# Mutating a minibinder against an SDR family oxidoreductase

The target is an SDR family oxidoreductase from the Terrabacteria group.

Target sequence: MSSLAGRVVLVTGAGGGIGSAVARTVVAQGGHVLIHDLADSALEPLAQELGDSATTFVADLTDLAAVKRLWDEAWAAKGQVDVLVNNAGAYPPAPLGAPLDEWLAVWDFSLDLHLKAPAVLCREAVSAYSARADGGIIINLASRAAFRGEDPEYWHYAAAKAGVVAMTRTIARQYGRQGVTAFAIAPGYVDTNLNRHFRDTVGVAVAAQQTGLGEVAQPQDVANIIAFLASGQARHATGTTIDVNGASYVR

Starting binder: MTKEEKEGMLRDYTAYLRHVVLKEKKTKSKEEVKEIIKKYMKRYEIEDEKYIKNILKDVDDLF

All structures and binding effects here are computed predictions, not laboratory measurements.

## E5S

Q: Does E5S make this binder stickier to the target in the model?

A: Yes, it is predicted to be stickier. Glu5, in the binder's first helix, has no lasting contact. Ser5 rests against the target's Arg196 and His197 and hydrogen bonds to their backbones and to Asp200. A small hydroxyl probably suits this spot better than a carboxylate, which Asp200 would repel. This mutant becomes the reference.

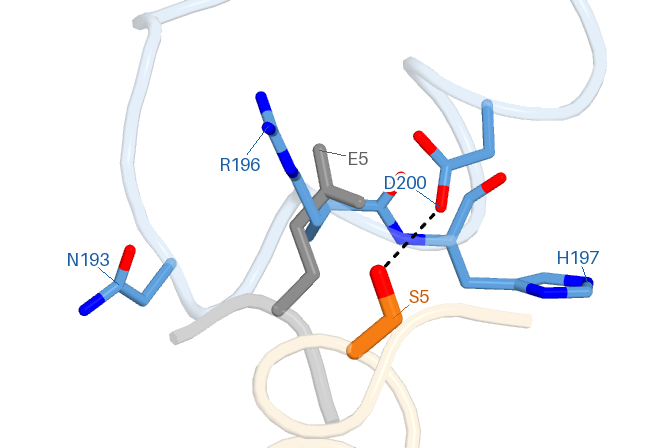
E5S near target Arg196, His197 and Asp200, with the old side chain gray, the new one orange and target residues blue. Throughout, dashed lines are the polar contacts of just the one model drawn; only those that persist from model to model count as bonds in the text.

## E4R/S5P/A15F

Q: Does E4R/S5P/A15F reduce the binder's predicted affinity?

A: Yes, it seems to drop sharply, and no reliable pose emerges. Binder Glu4 only grazes the target, while Ala15 lies against target Phe109. Proline at position 5 removes the serine hydroxyl and may distort the helix, but any of the three mutations could be responsible.

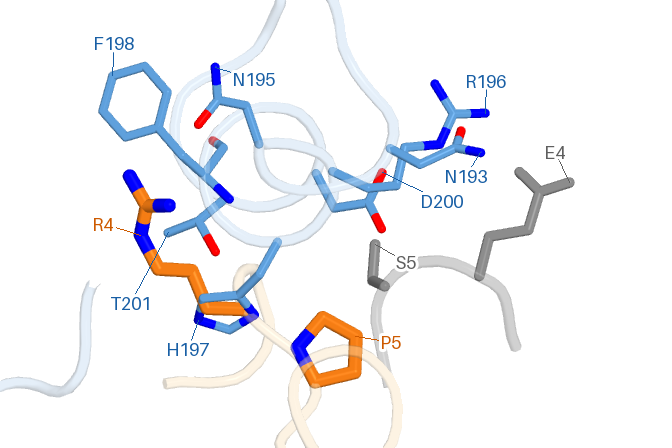
S5P and E4R overlaid on the reference pose, near target Arg196, His197 and Asp200.

## Y44R

Q: Tell me if Y44R compromises modelled binding.

A: Yes, predicted binding is compromised. Tyr44, in the binder's second helix, leans on target Pro93 and hydrogen bonds to its backbone. The arginine mutant cannot be placed with confidence, perhaps because this binder depends on that ring for support.

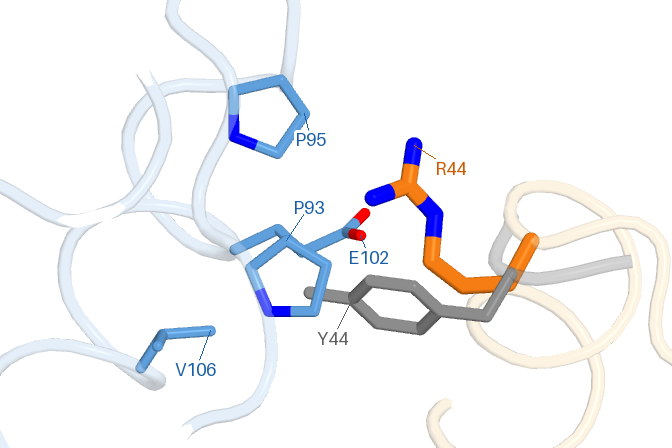
Y44R near target Pro93, Pro95 and Glu102.

## R11A/Y40K

Q: Is the predicted effect of R11A/Y40K on affinity enhancing, neutral or detrimental?

A: Detrimental. Binder Arg11 only brushes the target, and Ala11 makes no lasting contact. Lys40 trades the tyrosine's packing against target Glu102 and Ala105 for a salt bridge to Glu102. The new charge pair may not repay the lost ring, though the binder also changes pose, which clouds the comparison.

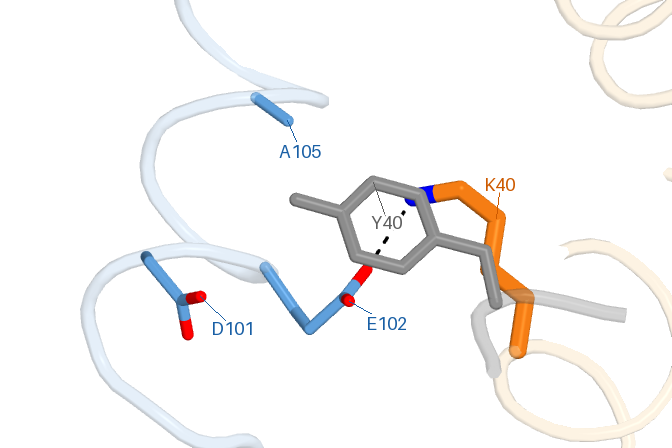
Y40K near target Asp101, Glu102 and Ala105.

## Y16W/Y44R

Q: Is Y16W/Y44R predicted to make the binder stickier?

A: Yes, much stickier. Like the tyrosine before it, binder Trp16 sits against target Pro92, Val106 and Phe109. It also reaches Glu102 and hydrogen bonds to the backbone of Ala105. Binder Arg44 keeps the hydrogen bond to Pro93 and forms a salt bridge with Glu102, while binder Lys39 loses its own.

Since Y44R alone does worse, Trp16 seems to make the difference, possibly by filling this nonpolar patch and steadying a pose that the arginine can use. Both mutations enter the reference.

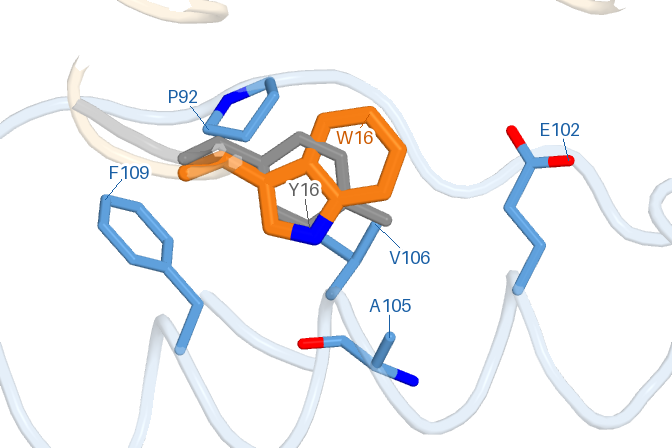
Y16W among target Pro92, Ala105, Val106 and Phe109.

## E7K/Y40W

Q: Does E7K/Y40W lower the computed affinity?

A: Yes, it appears to fall steeply. Binder Glu7 has no regular target partner, and Tyr40 rests on target Glu102. With no trustworthy pose for the mutant, the contacts cannot say whether the charge reversal or the larger ring is the problem.

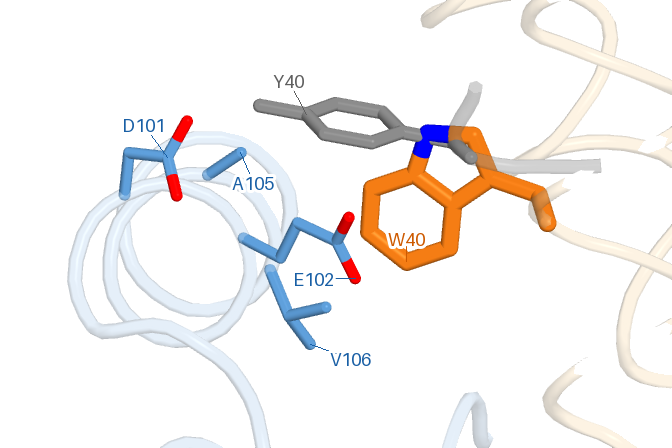
Y40W near target Asp101, Glu102 and Ala105.

## G8D/R11Q/Y40W

Q: Tell me if G8D/R11Q/Y40W compromises binding in the prediction.

A: Yes, severely, and the model finds no convincing placement. In the reference, binder Gly8 has no stable contact and Arg11 just grazes target Leu194. Replacing glycine adds bulk and charge where there may be little room, but the other two mutations are suspects as well.

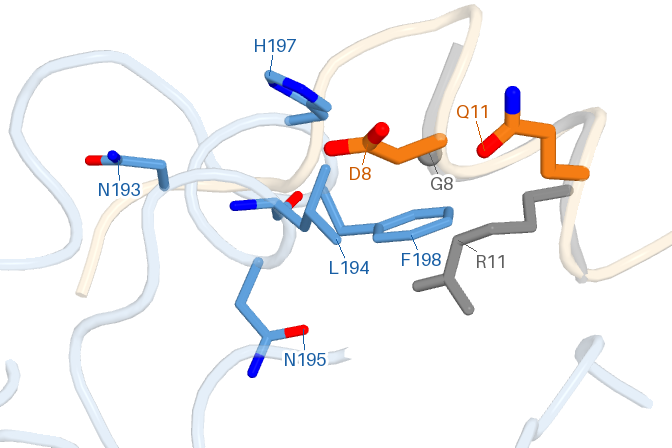
R11Q and G8D overlaid on the reference pose, near target Leu194, His197 and Phe198.

## K6Q/M9Q/R18H

Q: How does K6Q/M9Q/R18H classify for predicted affinity: enhancing, neutral or detrimental?

A: Strongly detrimental, with no dependable pose. Of these binder residues, only Arg18 holds the target, through a salt bridge to Asp60. Histidine is shorter and mostly uncharged, so losing that bridge is a plausible cause, although the two glutamines could contribute.

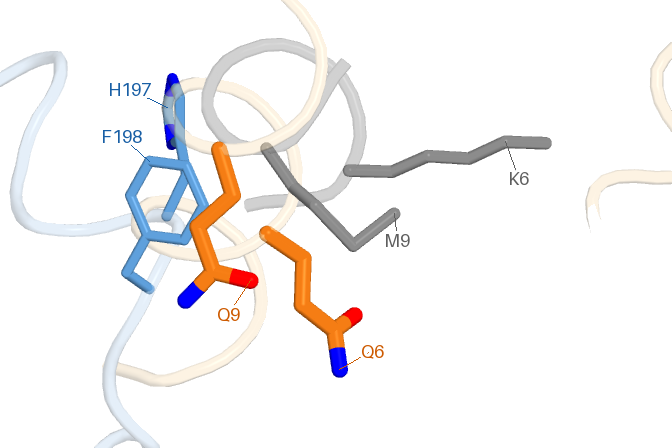
M9Q and K6Q overlaid on the reference pose, near target His197 and Phe198.

## E4Q/H19Q

Q: Should we expect E4Q/H19Q to make the binder stickier?

A: No, it is predicted to be far less sticky, and its placement is uncertain. Binder Glu4 hardly meets the target, but His19 nestles against target Thr62, Asp108 and Phe109 and hydrogen bonds to Asp112. Glutamine can hydrogen bond but lacks the flat ring, making H19Q the likelier culprit.

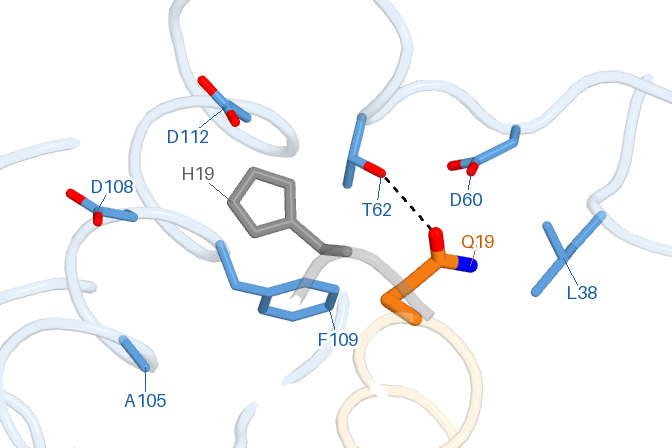
H19Q near target Thr62, Asp108, Phe109 and Asp112.

## A15E

Q: Does A15E reduce the modelled affinity?

A: Yes, it seems to plunge, leaving no credible pose. Binder Ala15 touches target Phe109. A glutamate here would probably push a negative charge toward that hydrophobic ring and the nearby acidic Asp60.

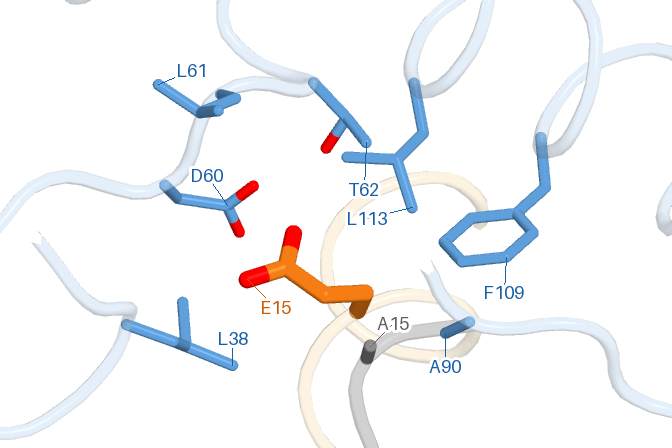
A15E overlaid on the reference pose, near target Leu38, Asp60 and Phe109.

## A15Y/Y40W/D58L

Q: Tell me if A15Y/Y40W/D58L compromises predicted binding.

A: It doesn't; it is predicted to strengthen it. Binder Tyr15 extends beyond target Phe109 to Leu38, Thr62 and Leu113, and hydrogen bonds to Asp60 and the backbone of Leu61. A ring tipped with a hydroxyl seems well matched to this greasy pocket with a polar edge.

Binder Trp40 spreads from target Glu102 onto Asp101 and Ala105, while Leu58, in the third helix, makes no lasting contact. Binder Tyr13 loses target Pro92, and binder Lys39 loses a salt bridge to Asp101. Tyr15 is an appealing explanation, especially as the earlier Y40W mutants fare poorly, but it is not tested alone. All three mutations carry forward.

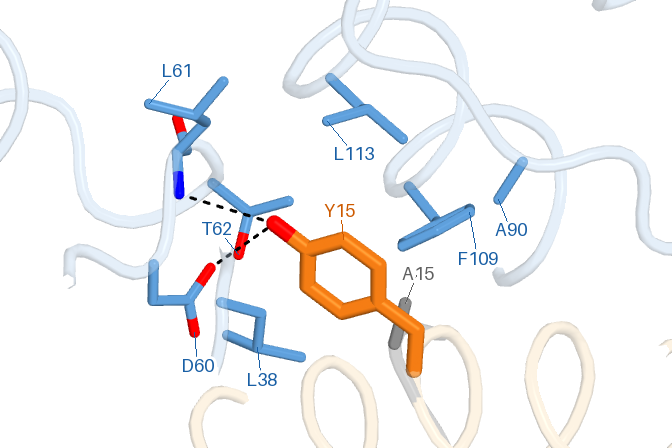
A15Y among target Leu38, Asp60, Leu61, Phe109 and Leu113.

## D12L/L22Y

Q: Is D12L/L22Y computed to be enhancing, neutral or detrimental for affinity?

A: Detrimental. Binder Leu12 keeps the aspartate's packing against target Ala90 and Tyr91 and adds Pro92, which binder Tyr13 also regains. However, it gives up the hydrogen bond to the Tyr91 backbone, which may matter more than the extra packing. Binder Tyr22, like Leu22, only skims target Asp60.

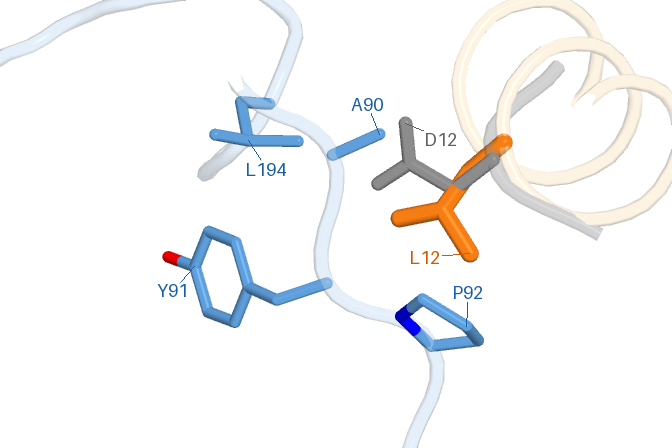
D12L near target Ala90, Tyr91 and Pro92.

## D12E/K23A/R43K

Q: Does D12E/K23A/R43K make the binder stickier in the model?

A: No, it is predicted to be much less sticky, with no reliable pose. Lengthening binder Asp12 may misalign its hydrogen bond to target Tyr91. Removing binder Lys23 sacrifices a salt bridge to Asp112. Lysine keeps the charge of binder Arg43 but may not reproduce its packing on target Ala98 and Pro99 or its bridge to Glu102. These possible costs cannot be separated.

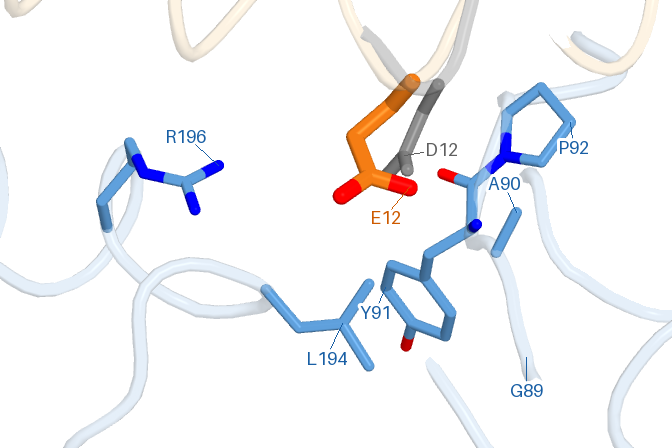
D12E overlaid on the reference pose, near target Ala90, Tyr91 and Pro92.

## L17F/L22R

Q: Does L17F/L22R weaken the predicted affinity?

A: No, affinity seems to increase. Where binder Leu22 only skims target Asp60, Arg22 forms salt bridges with both Asp60 and Asp63. Binder Arg18 also settles against target Leu38, and binder Tyr13 returns to Pro92. A long, positive side chain likely suits this acidic loop. Position 17 stays off the interface, though its phenylalanine could help indirectly. Both mutations join the reference.

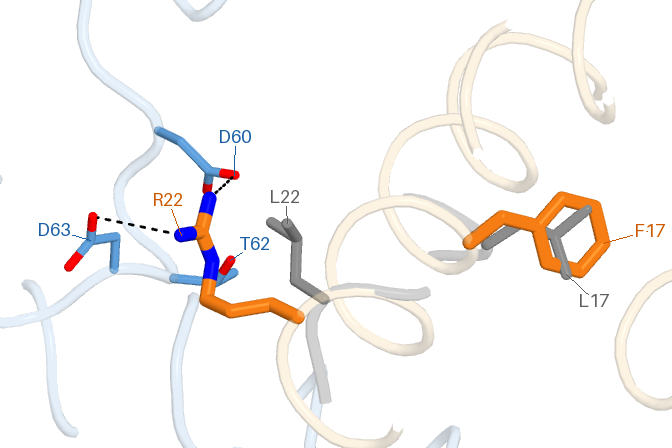
L22R and L17F, with target Asp60, Thr62 and Asp63.

## Y15V/R18H

Q: Tell me if Y15V/R18H is expected to compromise binding.

A: Yes, modelled binding suffers. Binder Val15 touches target Leu38, Ala90 and Phe109, but loses Thr62, Leu113 and the tyrosine's hydrogen bonds. Binder His18 gives up the arginine's packing on Leu38 and its salt bridge to Asp60. Both losses probably count, and the reference stays unchanged.

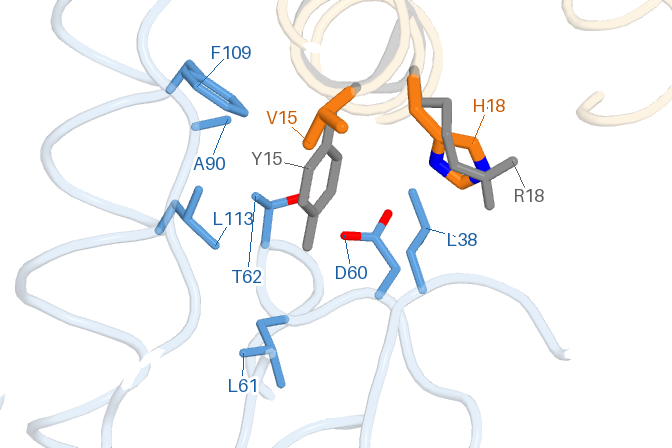
Y15V and R18H near target Leu38, Asp60, Leu61 and Phe109.

## What this target wants from a binder

The best design carries E5S/A15Y/Y16W/L17F/L22R/Y40W/Y44R/D58L. It is predicted to bind far better than the starting binder, with a confidently modelled interface.

Final binder: MTKESKEGMLRDYTYWFRHVVRKEKKTKSKEEVKEIIKKWMKRREIEDEKYIKNILKLVDDLF

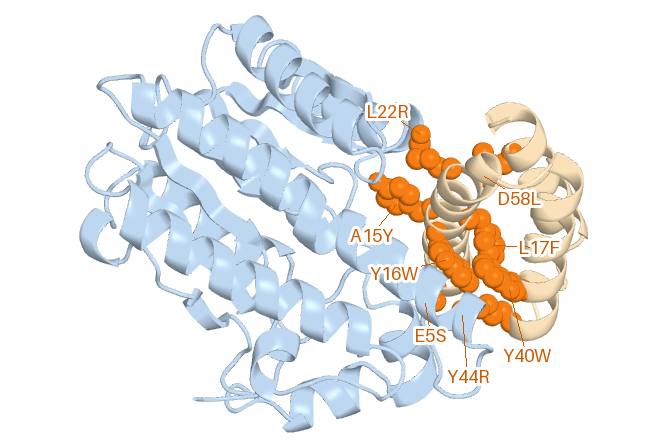
The final complex, with the target pale blue, the binder pale orange and side chains that differ from the start as orange spheres.

The predictions favor a core of rings around the target's Phe109 and Pro92. Binder Trp16 covers the nonpolar patch, Tyr15 combines packing with hydrogen bonds to the Asp60 loop, and His19 links Phe109 to Asp112. Binder Tyr13 and Trp40 extend the packing to target Pro93 and Ala105, respectively.

Around that core, they favor positive side chains facing the target's acids: Arg18 and Arg22 at Asp60, with Arg22 also reaching Asp63; Lys23 at Asp112; and Arg43 and Arg44 at Glu102. Short polar residues suit the exposed target backbone, with binder Ser5 at Arg196 and Asp12 at Tyr91.

The predictions argue against an acid at binder position 15 and against Arg44 without Trp16. More tentatively, since these mutations come in groups, they discourage proline at 5, histidine at 18, lysine at 40, and replacing Asp12 or His19.